# Mutations in a minibinder against a SnoaL-like domain protein

The target is a SnoaL-like domain protein from Roseobacteraceae.

Target sequence: MSDAIIQFFAAWGMEDAEARATSIRDSVAPAFHYLDPRTPEPISSFDDLVAYVAMYTQFAPGASAEVRNLSETSGHFRATVAFCMADGQVQMGQYFIECDTDNRPLRLIGFAGLGDPA

Starting binder sequence: NPNLTGRERRREALRRENDREFQRLVAELRERLLAHARANPGNTEAYFAKFFEIFRELFATRLAMKRLVRAV

A model of the two together, with the target as the first chain:
């Protein structure tokens, strides 16, 4: 199972900036690409990804991201992630994640909500 | 490259100004989110819609600031 995916999202709840940056660096592949509905363009540098996650922790102190479910097909994953605020409010999202041969996220694409059929 | 040192000084000064402006914006937008939450108590959907709108604005602002530095 991809511990790197768990580690990546666990970093979103780390308040220590140096430890958070180290955890992010250790979890993602060197040539990663990150997208979610709030990124106006793909993030593909470590410094930009660290800055992005740091904005989340600055804007939402005490918040966290938890992987609630993880499904795999041939090195590709669907991760169901709960973004938990310090006051108990939760926003659900899902990520499509492709991992490299070292099981590190190489491509992460996030979606808001759980994709309920309307 | 006769202006390299001067350009690097201008870039660093701009980075510092951008960082100060960014932190002011973060504080302002966080207060707007909290005010919105107080006006809509118990409405989780409204809270997260506003939160993610603000977060997208913050990230776009950060990218624009990086572009301004590179243009110096």
């Amino acid at each position: 199972m991809s511990d790197a995916i768990i580690q990546f999202f666990a970093a979103w709840g780390m308040e220590d900036a140096e430890a958070r940056a180290t955890s992010i660096r250790d979890s993602v592949a060197p040539a990663f690409h990150y997208l979610d509905p709030r990124t106006p363009e793909p993030i593909s540098s470590f410094d930009d990804l660290v800055a992005y996650v740091a904005m989340y922790t600055q804007f939402a102190p005490g918040a966290s991201a938890e992987v609630r479910n993880l499904s795999e097909t041939s090195g590709h994953f669907r991760a169901t992630v709960a973004f938990c605020m310090a006051d108990g409010q939760v926003q659900m999202g899902q990520y499509f994640i492709e991992c490299d041969t070292d099981n590190r996220p190489l491509r992460l694409i996030g979606f808001a909500g759980l994709g309920d059929p309307a | 490259n006769p202006n390299l040192t001067g350009r690097e000084r201008r870039r660093e000064a701009l980075r510092r100004e951008n960082d100060r402006e960014f932190q002011r914006l973060v504080a302002e937008l966080r207060e707007r989110l909290l005010a919105h939450a107080r006006a809509n108590p118990g409405n989780t959907e409204a809270y997260f819609a506003k939160f993610f709108e603000i977060f997208r604005e913050l990230f776009a602002t950060r990218l624009a600031m990086k572009r301004l530095v590179r243009a110096v």

All structures, and all effects of mutations on binding, are computed rather than measured.

## Trial 1: Phe55Ala

Phe55Ala, in the binder's second helix, is computed to be unfavorable. The phenylalanine rests against target Arg38, Tyr52, Met55 and Tyr56, whereas the alanine variant has no reliably predicted binding position. The starting design, which remains the running best, seems to depend on this packing.

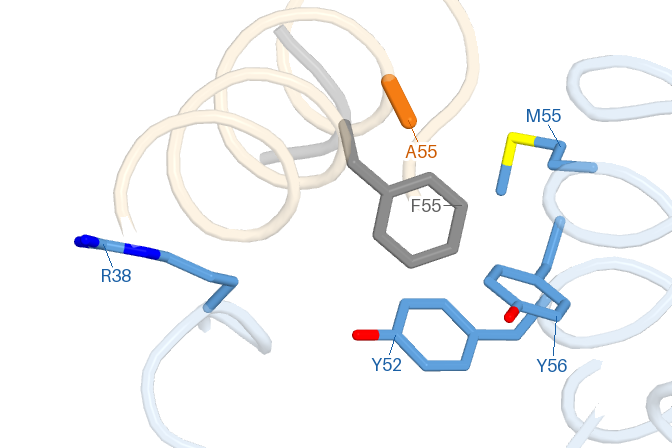
Phe55Ala, with the old side chain in gray, the new one in orange, and target Arg38, Tyr52, Met55 and Tyr56 in blue. Dashes in these pictures mark polar contacts in a single prediction; the description keeps to bonds found in a majority of the models.

## Trial 2: Val26Ala + Phe48Met + Leu58Asp

Val26Ala + Phe48Met + Leu58Asp is computed to be unfavorable and is dropped. Originally, binder Val26 grazes the target, Phe48 covers target Met85 and Gln89 through Gln91, and binder Leu58 meets target Phe59. The variant cannot be placed with confidence. A carboxylate beside that aromatic ring may be costly, but the individual effects are inseparable.

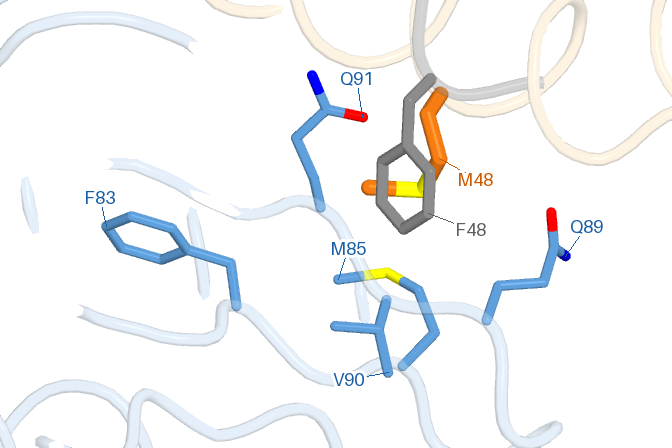
Phe48Met beside target Phe83, Met85, Gln89, Val90 and Gln91.

## Trial 3: Arg62Asp

Reversing a second-helix charge with Arg62Asp is computed to be unfavorable, so arginine stays. It only brushes target Ala51, and the variant's placement is uncertain, so contacts explain little. Repulsion from the target's nearby Asp48 is one possibility.

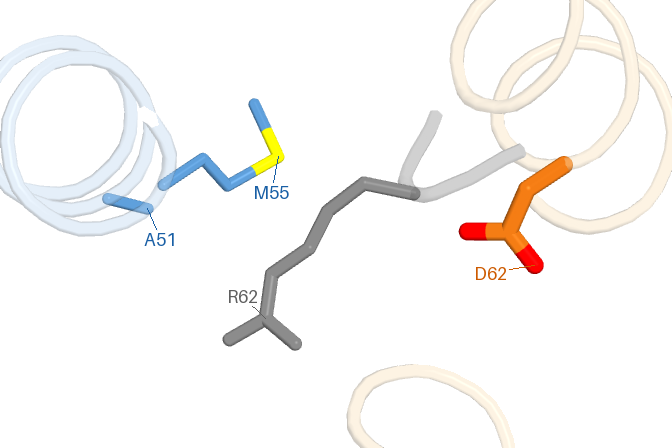
Arg62Asp, overlaid on the earlier design's pose, near target Ala51 and Met55.

## Trial 4: Phe22Tyr

In the first helix, Phe22Tyr is computed to be neutral and is not retained. The ring's contact with target Met55 fades, and binder Arg30 loses a hydrogen bond to the target backbone. Binder Leu58 now reaches Met55, which may compensate.

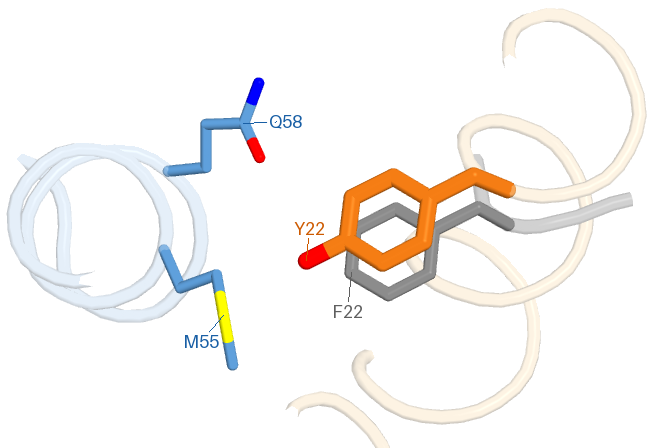
Phe22Tyr beside target Met55 and Gln58.

## Trial 5: Leu33Val + Phe55Lys + Lys66Asp

Together, Leu33Val + Phe55Lys + Lys66Asp are computed to be unfavorable, leaving the running best unchanged. They shorten a leucine touching target Phe59, put a charge in place of a well-packed ring, and make the salt-bridge partner of target Asp48 acidic. Any of these could matter, and no dependable model of the new contacts emerges.

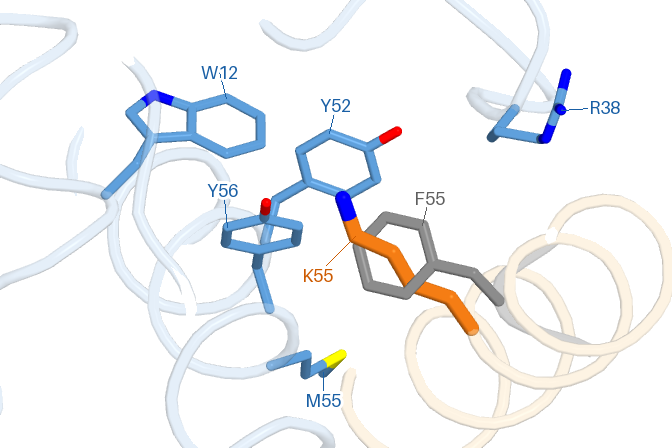
Phe55Lys among target Trp12, Arg38, Tyr52, Met55 and Tyr56.

## Trial 6: Phe52Asn

Phe52Asn, in the second helix, is computed to be strongly favorable and gives the new running best. Like phenylalanine, asparagine lies against target Arg38, but it also hydrogen-bonds to target Gln91. A small amide probably suits these polar neighbors better than a hydrophobic ring, which covers them without satisfying their hydrogen-bonding groups.

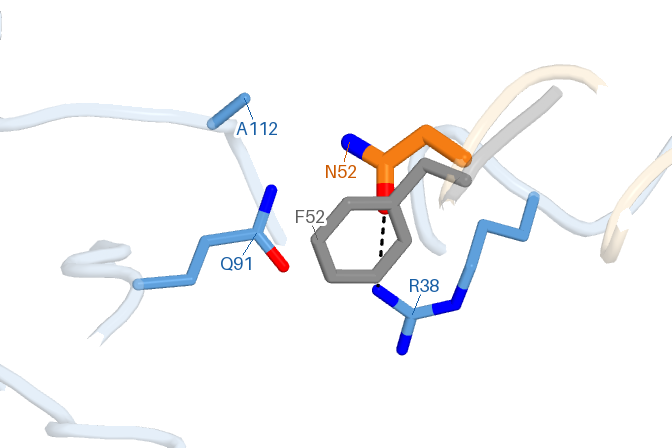
Phe52Asn beside target Arg38, Gln91 and Ala112.

## Trial 7: Phe48Tyr

Phe48Tyr, one helical turn away, is computed to be strongly unfavorable and is discarded. Tyrosine hydrogen-bonds to the backbone of target Val90 but leaves target Met85 and Gln89. Binder Phe51 also loses target Tyr56, and binder Asn52 its bond to target Gln91. The longer side chain may fit only by disturbing its neighbors.

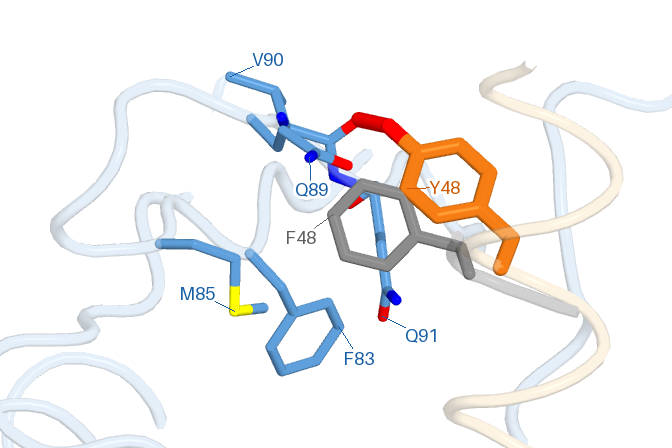
Phe48Tyr beside target Met85, Gln89, Val90 and Gln91.

## Trial 8: Phe55Arg

The computed effect of Phe55Arg is neutral, and phenylalanine stays. Arginine keeps the packing against target Arg38 and Tyr56 and hydrogen-bonds to target Tyr52. That bond may help offset lost contact with target Met55 and Phe59, and the positive charge now close to Arg38.

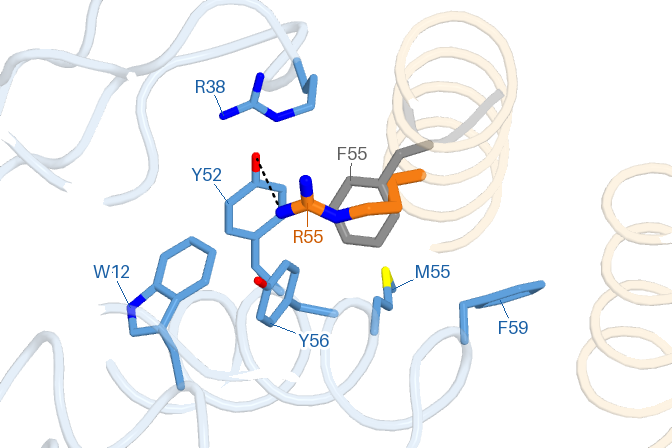
Phe55Arg among target Arg38, Tyr52, Met55, Tyr56 and Phe59.

## Trial 9: Phe59Trp

Phe59Trp, in the binder's second helix, is computed to be favorable and joins Asn52 in the running best. Tryptophan retains target Ile43, Tyr52 and Met55, and exchanges Pro40 for Thr39, Asp48 and Ala51. Its broader ring plausibly covers this patch more fully, outweighing the loss of binder Asn52's bond to target Gln91.

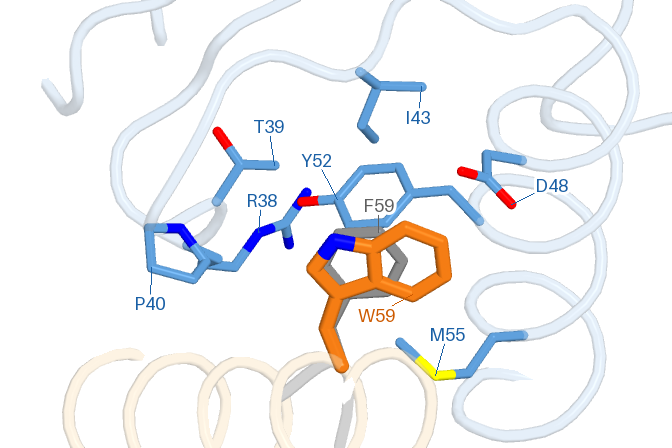
Phe59Trp against target Thr39, Pro40, Ile43, Asp48, Tyr52 and Met55.

## Trial 10: Leu68Ala

Near the binder's C-terminus, Leu68Ala is computed to be neutral and is not carried forward. Neither side chain touches the target consistently, which probably explains the tolerance.

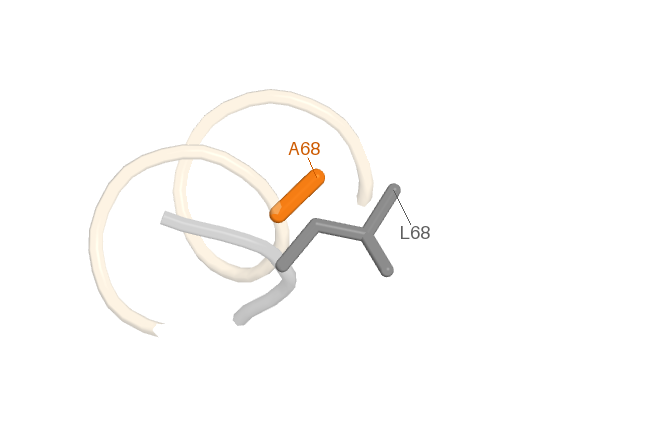
Leu68Ala, with no target residue close enough to draw.

## Trial 11: Glu17Ile

Glu17Ile is also computed to be neutral, so the running best stands. This first-helix position makes no lasting target contact, whether charged or hydrophobic. Added packing elsewhere, including binder Val26 against target Phe59, brings no evident benefit.

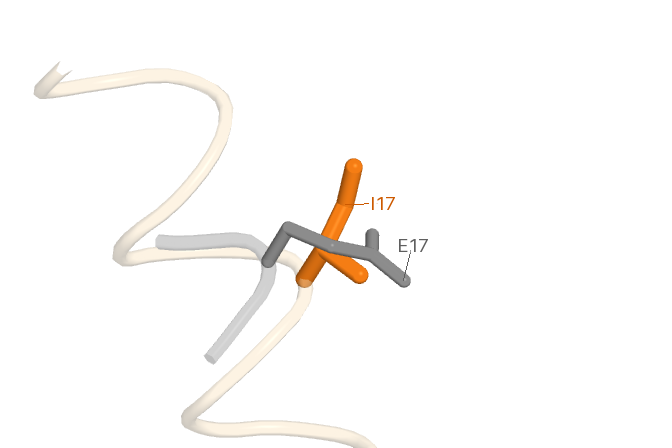
Glu17Ile, with no target residue within drawing range.

## Trial 12: Gln23Thr + Phe48His

Gln23Thr + Phe48His is computed to be neutral and is set aside. Threonine loses glutamine's hydrogen bond to target Gln58, while histidine trades packing on target Met85 and Gln89 for hydrogen bonds to Gln91 and the Val90 backbone. Tyrosine lost the same packing and fared much worse in an earlier background, so histidine's compactness or its bond to Gln91 may matter.

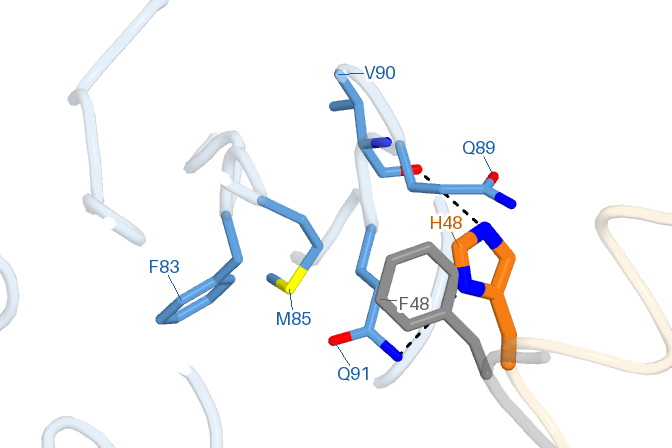
Phe48His beside target Met85, Gln89, Val90 and Gln91.

## Trial 13: Leu34Ala + Phe55Ala

Leu34Ala + Phe55Ala is computed to be favorable, and both enter the running best. Binder position 34 has no persistent target contact before or after. Ala55 keeps only target Arg38 of the ring's former partners, while binder Asn52 gains a hydrogen bond to that arginine and binder Phe51 reaches target Met85.

Phe55Ala alone was unfavorable in the starting design. Perhaps binder Asn52 and Trp59 now anchor the helix well enough to make the ring dispensable, although a contribution from Leu34Ala cannot be excluded.

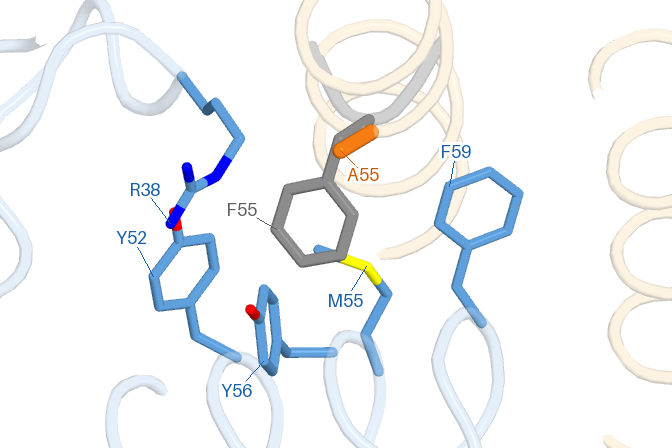
Phe55Ala among target Arg38, Tyr52, Met55, Tyr56 and Phe59.

## Trial 14: Gln23Asp + Leu29Gly + Lys66Leu

The combination Gln23Asp + Leu29Gly + Lys66Leu is computed to be favorable and is carried forward whole. Binder Asp23 restores a hydrogen bond to target Gln58 that glutamine was no longer making, while position 29 still only skims target Phe59. Binder Leu66 gives up lysine's salt bridges to target Asp47 and Asp48, but binder Arg70 takes over the pairing with Asp48. The restored bond and replacement bridge may both help, though no mutation can be credited alone.

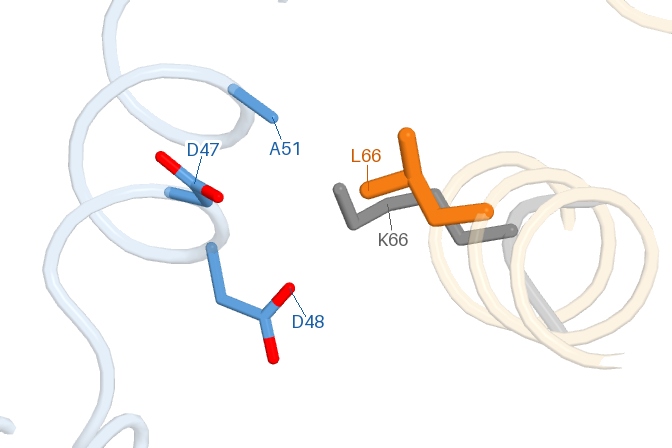
Lys66Leu near target Asp47, Asp48 and Ala51.

## Trial 15: Arg56Asp

Arg56Asp, midway along the second helix, is computed to be neutral and is not adopted. Arginine hydrogen-bonds to the backbone of target Pro37 and leans on Arg38, whereas aspartate forms a salt bridge with Arg38. The two arrangements appear to be of similar value.

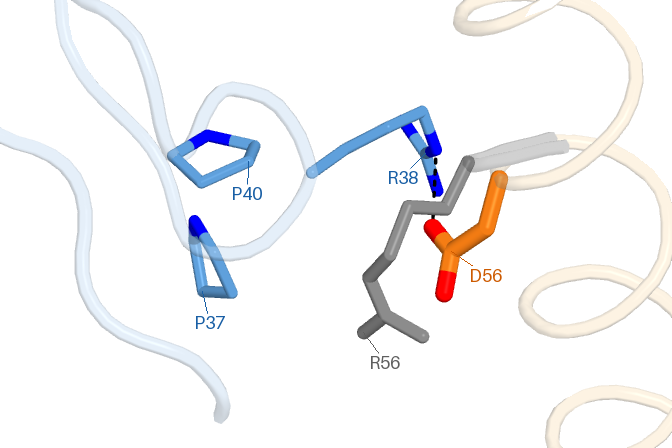
Arg56Asp beside target Pro37, Arg38 and Pro40.

## Trial 16: Asn52Glu + Arg56Gln

For Asn52Glu + Arg56Gln, the computed outcome is neutral, and the running best holds. Glutamate turns asparagine's hydrogen bond with target Arg38 into a salt bridge and bonds to target Gln91. Glutamine stays against Arg38 but loses the bond to the target Pro37 backbone, so gains and losses may cancel.

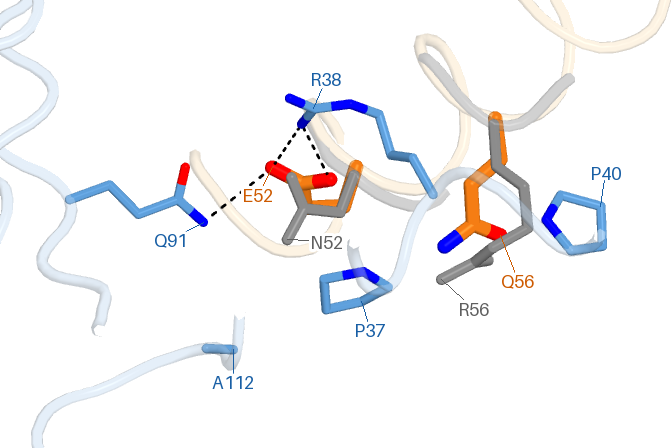
Asn52Glu + Arg56Gln near target Pro37, Arg38, Pro40 and Gln91.

## Trial 17: Arg30Met + Phe51Trp + Leu58Val

Arg30Met + Phe51Trp + Leu58Val is computed to be unfavorable and is dropped. Methionine loses arginine's hydrogen bond to the target Phe59 backbone and its contact with Pro61. Tryptophan exchanges target Ala60 and Met85 for Arg38, while valine keeps leucine's partners. Binder Leu33 also leaves target Phe59, suggesting a poorer fit around that residue without singling out a mutation.

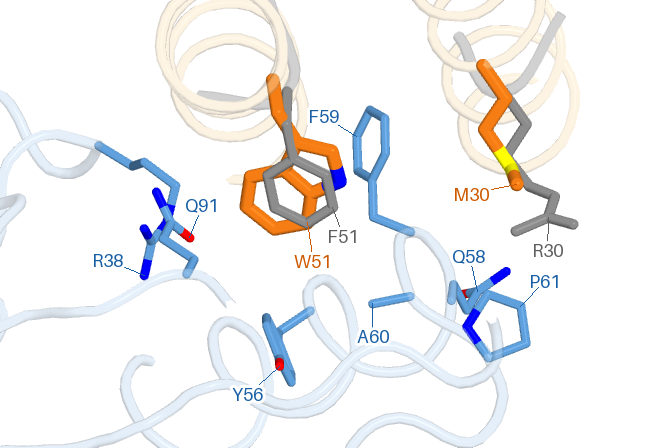
Arg30Met + Phe51Trp around target Arg38, Tyr56, Phe59, Ala60 and Pro61.

## Trial 18: Tyr47Phe + Asn52Glu

Tyr47Phe + Asn52Glu is computed to be neutral, and neither is kept. Without its hydroxyl, binder residue 47 touches target Met85 as well as Gln89. Glutamate again pairs with target Arg38, but binder Arg56 loses its bond to the target Pro37 backbone, possibly offsetting the gains.

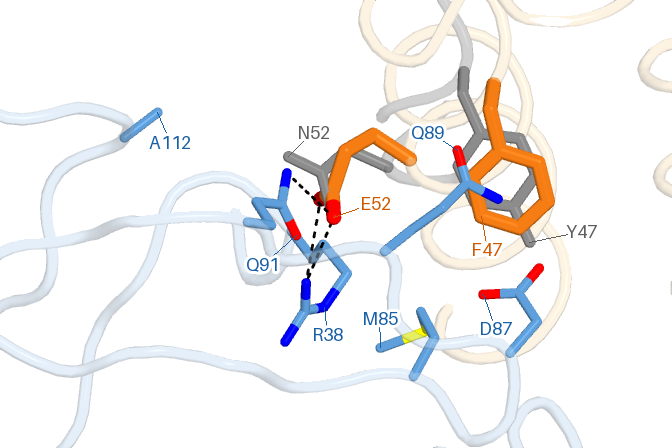
Tyr47Phe + Asn52Glu near target Arg38, Met85, Gln89 and Gln91.

## The resulting design

The best design overall comes from trial 14. It carries Gln23Asp + Leu29Gly + Leu34Ala + Phe52Asn + Phe55Ala + Phe59Trp + Lys66Leu, a set computed to be strongly favorable relative to the start, and its interface is confidently modelled.

Final sequence: NPNLTGRERRREALRRENDREFDRLVAEGRERLAAHARANPGNTEAYFAKFNEIARELWATRLAMLRLVRAV

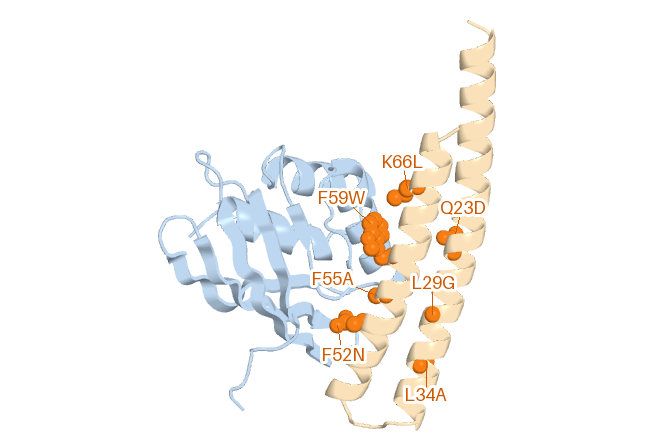
The whole final complex, with the target in pale blue, the binder in pale orange, and side chains that differ from the start as orange spheres.

## What this target wants from a binder

The predictions favor a hydrophobic surround for target Phe59, supplied by binder Val26, Leu33, Phe51, Ile54 and Leu58. At its edge, binder Arg30 hydrogen-bonds to the target backbone and Asp23 to target Gln58. Farther along, binder Arg67 and Arg70 pair with target Glu41 and Asp48.

The clearest preferences, each isolated by a single mutation, are for polar asparagine at binder position 52, beside target Arg38 and Gln91, and a broad tryptophan at binder position 59, over target Ile43 and Tyr52. Binder position 48 suits phenylalanine and tolerates histidine in the pairing tried. Position 55 can be small, but alanine fares well only alongside Ala34, Asn52 and Trp59.

The predictions argue against tyrosine at binder position 48, aspartate at 62, and trimming position 55 without other support. More tentatively, because these came in combinations, they disfavor aspartate at 58 or 66 and changing Arg30, Phe51 and Leu58 together. Salt bridges to target Arg38 are tolerated, but the variants that add them show no gain in predicted binding.